Engineer: The target is polyketide cyclase from Mycobacteriales, possibly a single domain of it: MAFDLEPFDESYFDSAPMTYVIDVNIPVTPEKAWAEFTRQNTLDWCRALKSVRYTSPEPYAVGTTRSVALAPGFITMDERFFLWDEDSSTSTYKHAFHGVRASIPGLKKFGEYTEVSPTDSGSRLVWKFAMELGGVGLPSFLSGPISSGAFGTVKNDTVRYFTQR

The starting nanobody, numbered sequentially along its chain, is: QVQLVQSGGGLVQAGGSLRLSCAASVRNAIILGMGWYRQAPGKQRELVADIFWVGVTRYADSGKGRFTISRDNAKNTVYLQMNRLKPEDTAVYYCHAFLISPFFGEAWGQGTQVTVSS

Backbone model:
Amino acid sequence: MAFDLEPFDESYFDSAPMTYVIDVNIPVTPEKAWAEFTRQNTLDWCRALKSVRYTSPEPYAVGTTRSVALAPGFITMDERFFLWDEDSSTSTYKHAFHGVRASIPGLKKFGEYTEVSPTDSGSRLVWKFAMELGGVGLPSFLSGPISSGAFGTVKNDTVRYFTQR
Amino acid sequence: QVQLVQSGGGLVQAGGSLRLSCAASVRNAIILGMGWYRQAPGKQRELVADIFWVGVTRYADSGKGRFTISRDNAKNTVYLQMNRLKPEDTAVYYCHAFLISPFFGEAWGQGTQVTVSS
Repeated sequence: MAFDLEPFDESYFDSAPMTYVIDVNIPVTPEKAWAEFTRQNTLDWCRALKSVRYTSPEPYAVGTTRSVALAPGFITMDERFFLWDEDSSTSTYKHAFHGVRASIPGLKKFGEYTEVSPTDSGSRLVWKFAMELGGVGLPSFLSGPISSGAFGTVKNDTVRYFTQR
Repeated sequence: QVQLVQSGGGLVQAGGSLRLSCAASVRNAIILGMGWYRQAPGKQRELVADIFWVGVTRYADSGKGRFTISRDNAKNTVYLQMNRLKPEDTAVYYCHAFLISPFFGEAWGQGTQVTVSS
């Protein structure tokens, strides 16, 4: 069973009720990192994801669609990119999507922003997550803090992947 | 980080009732829903019932009208009341949680055998 999600724009990553940010340096060029984020079956280094598949044709741009299954794969989401900016003159690449449909009752909005940019020794990866749950007031004790430890798996898997070649 | 501990289950005669319980121990996660799946020998694991924090419930057709899912949010516990049990309800029943930590994920309980004798 799938449920519609509400669209949003880039400003939502500053206003969303639940946000998480990965901000790390990785020892690969922005172009290499971007190639990994934009290939078919991308994010296969994240143990939390079963599959990620772009569902619209190349070249990818605003309007690109993608389908995701979580591991273990009972949870699905369809995604639409509303930002896609490839600036080779500054070696800065970014995209953002909102969910369109998901198999998650009560989810209202979900999206991610990804940016790679150059550093002296590789790239800076900024990867933001934003979400909103529907209904009246999520009890605060059920929404306990999501600390840097809770980000650890996705962050650590990503740093490991880019460090290992 | 979620741990699911199940209780209940066992052997019952056809037409009888059982109540399953599943308590969640939660750290650095948000539980969006909890429920029950079952797996009979030689079959795939299938949804029985679940309940989400927004009050949405789902029931598989096989148990609709006989099974009732409920929750106690204060205890982070869900219950499955199973009435008018049939031999075809015989299976291992697994508690399931759907959660955010910080990405979407799932957790599973240890499983409990339900056996319905004719």

Analyst: All structures and binding effects here are predicted by computation, not measured in a laboratory.

Engineer: What does I30F+I100V do?

Analyst: Beforehand, I30 in CDR1 rests on target M18, L142 and S143, and I100 in CDR3 on target M131. Predicted affinity rises, making this the incumbent. The pose shifts: F30 lies against target L133 and P139, while V100 only grazes target M18 and F141. Binder F104 trades target L70 and M77 for M131, and binder W108 reaches target P72. Better hydrophobic packing is plausible, but neither swap can be credited alone.

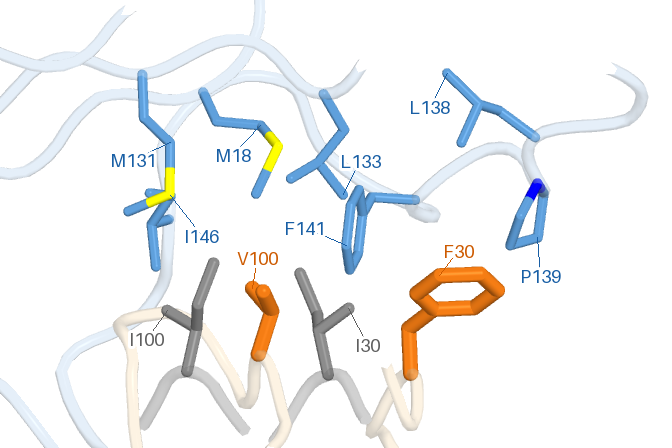
I30F+I100V near target M18, M131, L133 and P139, with old side chains gray, new ones orange and target residues blue. The close-ups each come from a single predicted structure, whose polar contacts are dashed; some don't hold up in repeat predictions, and the text doesn't count them.

Engineer: How about P102T+F104M, both in CDR3?

Analyst: P102 touches target I146 and G149, and F104 sits among target I104, L107, F110 and M131. The design ranks far lower, with no reliable pose. Losing proline's constraint or the aromatic ring's fit could be responsible.

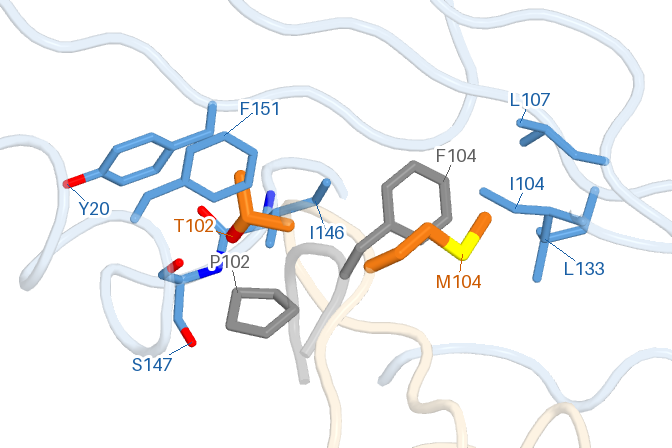
P102T+F104M overlaid on the earlier design's pose, near target I104, L107 and I146.

Engineer: And V56I?

Analyst: V56, in CDR2, leans on target P105. The calculation disfavors the swap and cannot place the binder confidently. There may be little room for an extra carbon, though no contacts are available to confirm that.

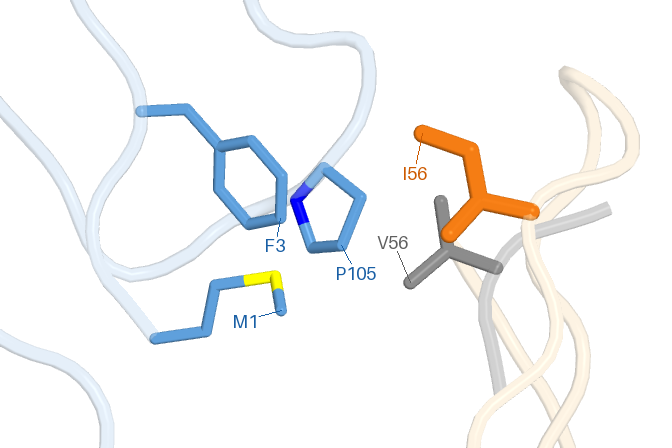
V56I beside target M1, F3 and P105.

Engineer: What happens with F52W+V54T+P102G?

Analyst: In CDR2, F52 and V54 both meet target P105, and V54 also touches target G106. P102 lies against target I146 and G149. This design ranks higher and becomes the incumbent. W52 spans target I75 and P105, T54 keeps P105, and G102 brushes target I146, S147 and F151. Binder W53 gains a hydrogen bond to the target P105 backbone and packing on target G106 and L133, while binder R58 loses its packing on target F74. The larger ring or a more flexible CDR3 may help the loops settle, but the swaps share the credit.

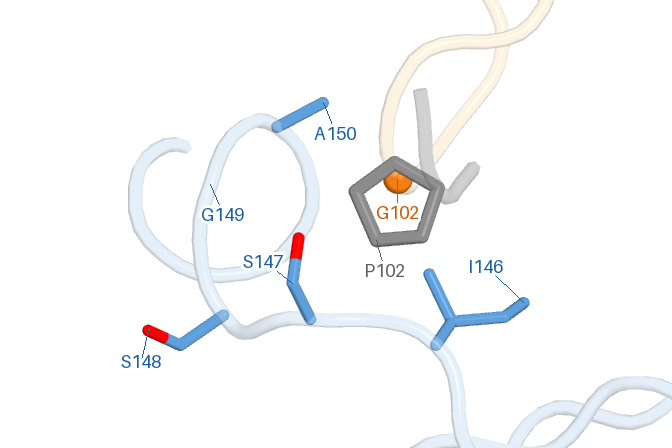
P102G beside target residues I146 through A150.

Engineer: What about N28V+F30Q in CDR1?

Analyst: N28 skims target F141, and in the incumbent F30 covers target L138, P139 and L142. Predicted affinity falls sharply. V28 has no lasting contact, and Q30 merely skims target F141. Binder W52 picks up target I104, but W53 loses its hydrogen bond. A polar amide probably suits that greasy target loop poorly, although N28V may also contribute.

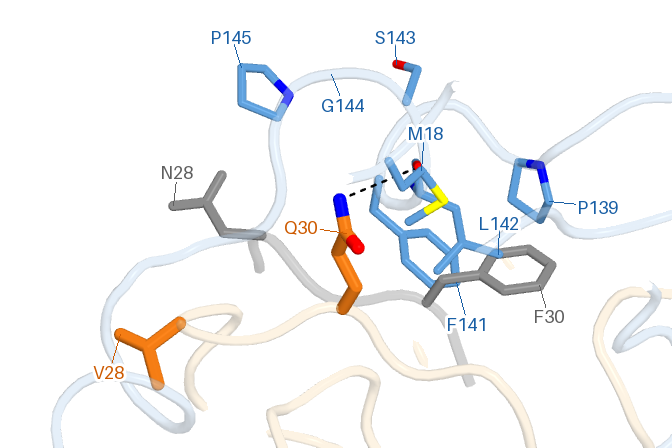
N28V+F30Q near target P139, F141 and L142.

Engineer: How does W53N+T54N+E106H fare?

Analyst: W53 bonds to the target P105 backbone and lies across target G106, L133, G135 and L138. T54 touches target P105, and E106 in CDR3 touches target P72. The design ranks lower. N53 just brushes target V136, and N54 stays on P105. H106 packs against target A71 and P72 and hydrogen-bonds to the A71 backbone. That new bond seemingly cannot make up for losing tryptophan's broad surface and its bond.

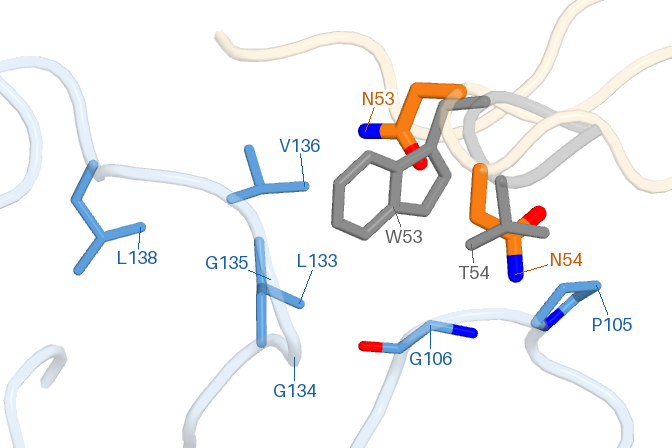
W53N+T54N near target P105, G106, L133 and V136.

Engineer: And W53S+T54M?

Analyst: These replace the same W53, with its backbone bond and wide contact, and the T54 on target P105. The calculation strongly disfavors the pair, and no trustworthy pose emerges. Serine is probably too small to replace the ring, though methionine's length could also be a problem.

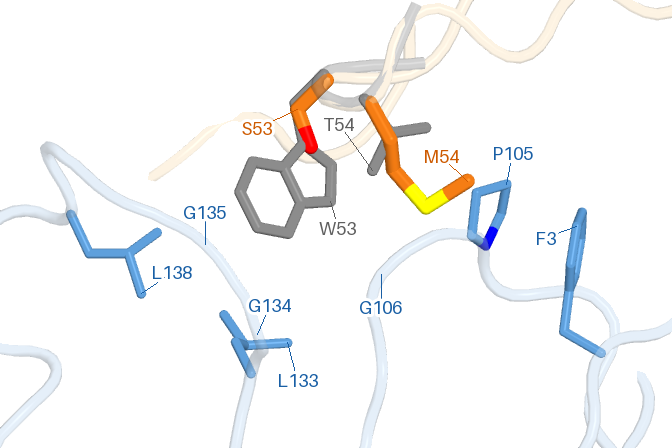
W53S+T54M overlaid on the earlier design's pose, near target P105, G106 and L133.

Engineer: What comes of V56T+S101R+F103I?

Analyst: V56 rests on target P105. In CDR3, S101 grazes target A150 and F103 meets target F129. Predicted affinity falls. T56 keeps P105, R101 scarcely reaches target I146, and I103 touches target Y20 and F129. The contacts explain little, though added polarity and a lost aromatic ring could both be costly on such a nonpolar surface.

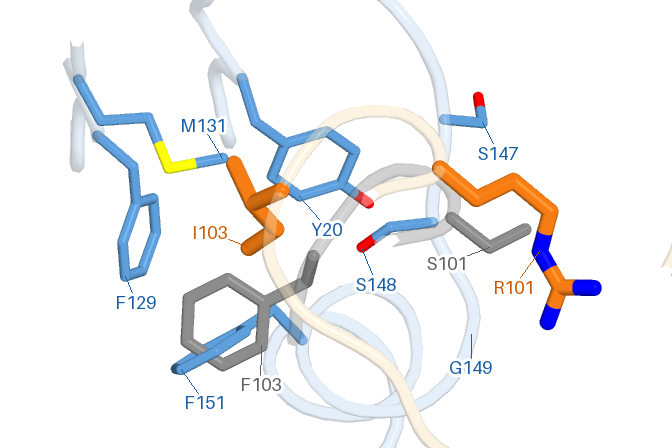
S101R+F103I near target Y20, F129 and F151.

Engineer: How about R58K+F104V?

Analyst: R58 in CDR2 lightly touches target F74, while F104 nestles among target L70, I104, F110 and M131. This ranks below the incumbent. K58 makes no steady contact, and V104 keeps only target M131 while adding F151. Binder W52 gains target I104, and binder F103 gains target M18 and T19. Valine likely underfills the pocket, but the two swaps are not separated.

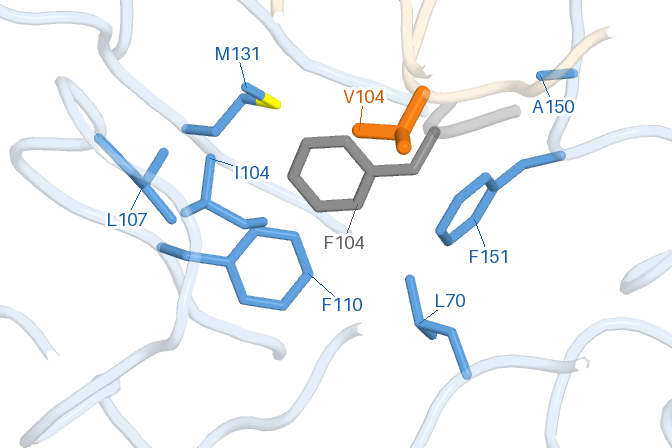
F104V among target L70, I104, F110, M131 and F151.

Engineer: What does L32F do?

Analyst: L32, in CDR1, sits against target L133. The swap is disfavored by the calculation. F32 keeps L133 and adds target I104, so the contacts do not account for the drop. The rigid ring may fit less comfortably than leucine.

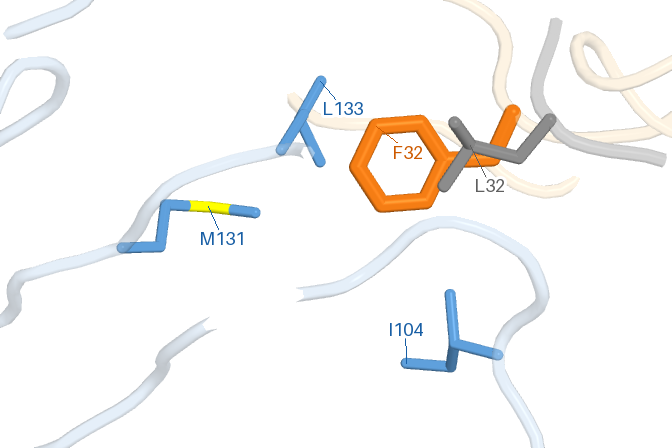
L32F near target I104, M131 and L133.

Engineer: And W52Y+F103L?

Analyst: W52 bridges target I75 and P105, and F103 contacts target F129. Predicted affinity falls steeply. Y52 retains only P105, and binder W53 comes off target L133. L103 touches target F110, F129, M131 and F151, so wider contact is no guarantee of a better design. A loosened CDR2, the missing ring at 103, or both may be to blame.

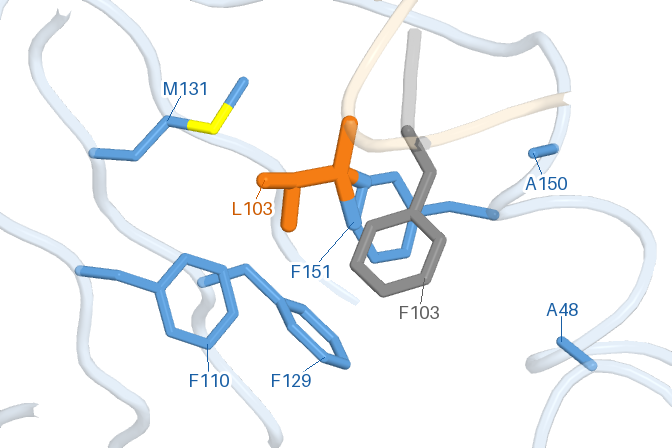
F103L among target F110, F129, M131 and F151.

Engineer: What about W53Y by itself?

Analyst: W53 has its bond to the target P105 backbone and covers target G106, L133, G135 and L138. Predicted affinity is essentially unchanged, and the incumbent stays. Y53 hydrogen-bonds to the backbone of target G106 and G134 and packs against G106 and L138. Set beside the asparagine and serine designs, this suggests that the site suits an aromatic ring able to form hydrogen bonds.

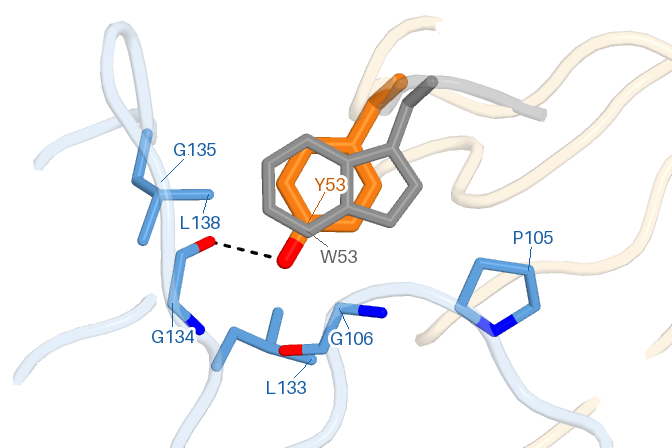
W53Y near target P105, G106, G134 and L138.

Engineer: How does F98Y fare?

Analyst: F98, in CDR3, packs among target L70, I75 and I104. The design ranks lower. Y98 holds only I75, and binder W108 loses target P72. The added hydroxyl probably sits badly among these aliphatic side chains and displaces the ring.

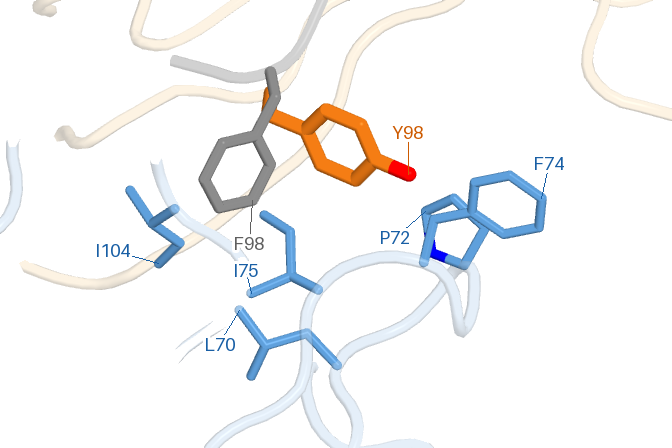
F98Y near target L70, I75 and I104.

Engineer: And N28W?

Analyst: N28 makes only glancing contact with target F141. The calculation disfavors this swap heavily. W28 finds no stable partner, and binder F30 loses target P139 and L142. Both designs that replace N28 fare badly, so the asparagine may help shape CDR1 and position F30.

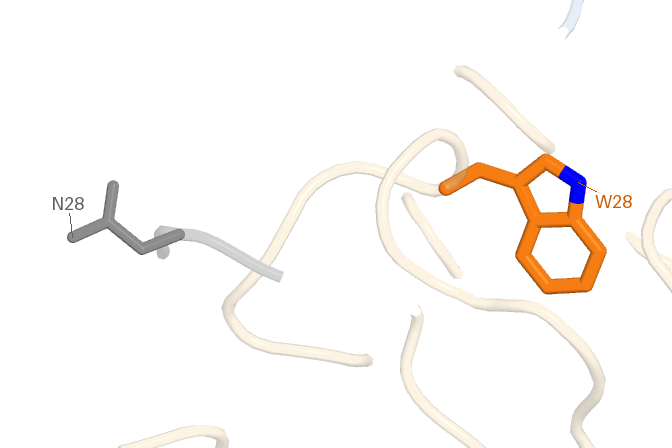
N28W with the old binder overlaid on the new pose and no target residue close enough to draw.

Engineer: What happens with R58T+H96Y?

Analyst: R58 grazes target F74, and H96 in CDR3 grazes target P72. The design ranks about level with the incumbent, which is retained. Neither new side chain holds a steady contact, although binder F103 gains target A48 and L70. These edge positions appear to contribute little in this pose.

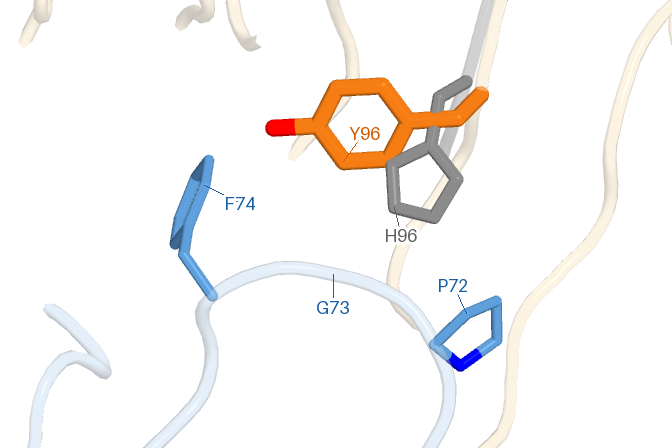
H96Y near target P72, G73 and F74.

Engineer: What does G33L do?

Analyst: G33, in CDR1, has no consistent contact with the target. Predicted affinity rises greatly, and this becomes the incumbent. L33 packs against target F74. Binder W52 gains target I104, R58 settles on F74, and F98 gains target P72 as W108 loses it. Leucine likely fills a gap beside F74 and may steady its neighbors. With only one swap, the credit is its own.

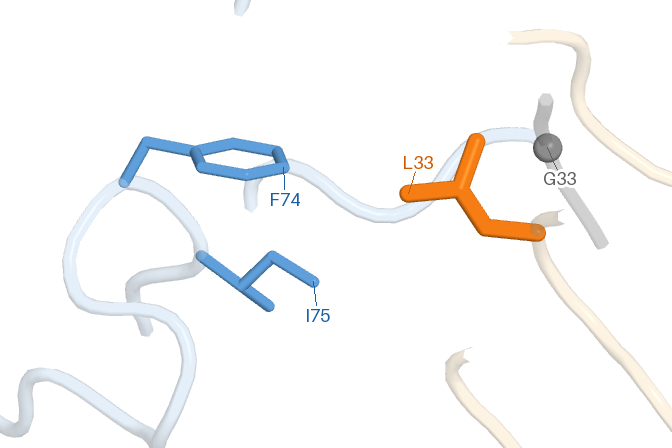
G33L beside target F74 and I75.

Engineer: How about F30E+G102R+F103G?

Analyst: F30 now rests on target L133, and G102 brushes target Y20, M131 and S148. F103 is surrounded by target A48, L49, L70, F110, F129 and V154. The design ranks far lower, and no dependable pose is found. Placing charges by nonpolar surfaces and emptying the F103 pocket could each be damaging.

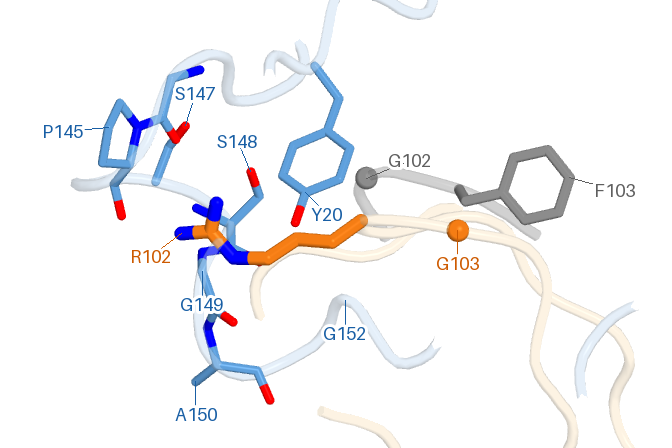
G102R+F103G overlaid on the earlier design's pose, near target Y20, S147 and S148.

Engineer: Which design is best overall?

Analyst: The one carrying I30F+G33L+F52W+V54T+I100V+P102G. It ranks far above the start, and its predicted interface is confident. Its sequence is: QVQLVQSGGGLVQAGGSLRLSCAASVRNAFILLMGWYRQAPGKQRELVADIWWTGVTRYADSGKGRFTISRDNAKNTVYLQMNRLKPEDTAVYYCHAFLVSGFFGEAWGQGTQVTVSS

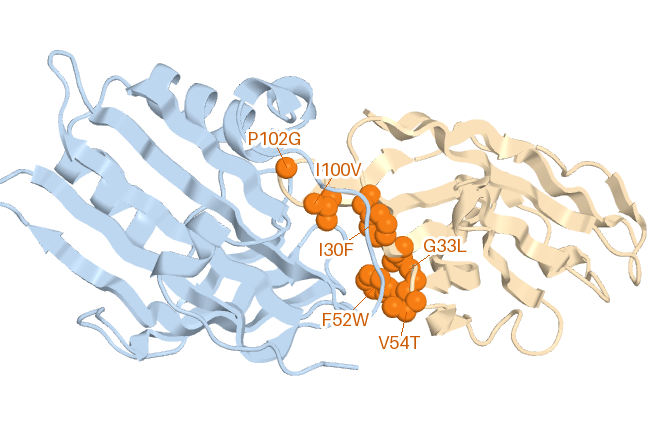
The whole final complex, with the target pale blue, the binder pale orange and side chains that differ from the start as orange spheres.

Engineer: What does this target want from a binder?

Analyst: The predictions favor a largely hydrophobic interface. In CDR3, they favor phenylalanine at 98, 103 and 104, filling the surface lined by target L49, L70, I75, I104, F110, F129 and M131. Valine at 100 and glycine at 102 accompany them, though neither is isolated.

In CDR2, they favor W52, T54 and V56 around target P105, with tryptophan or tyrosine at 53 to combine packing with hydrogen bonding to the target backbone. In CDR1, they favor F30 and L32 against target L133, N28 left in place, and leucine at 33 against target F74, the clearest single gain.

Designs with a polar or charged residue at 30, a small polar one at 53, or no ring at 103 or 104 are disfavored, though always alongside other swaps. Extra size is not automatically useful either: N28W, L32F, V56I and F98Y each lower predicted affinity on their own. The calculation favors added bulk where there seems to be a gap to fill, as at 33.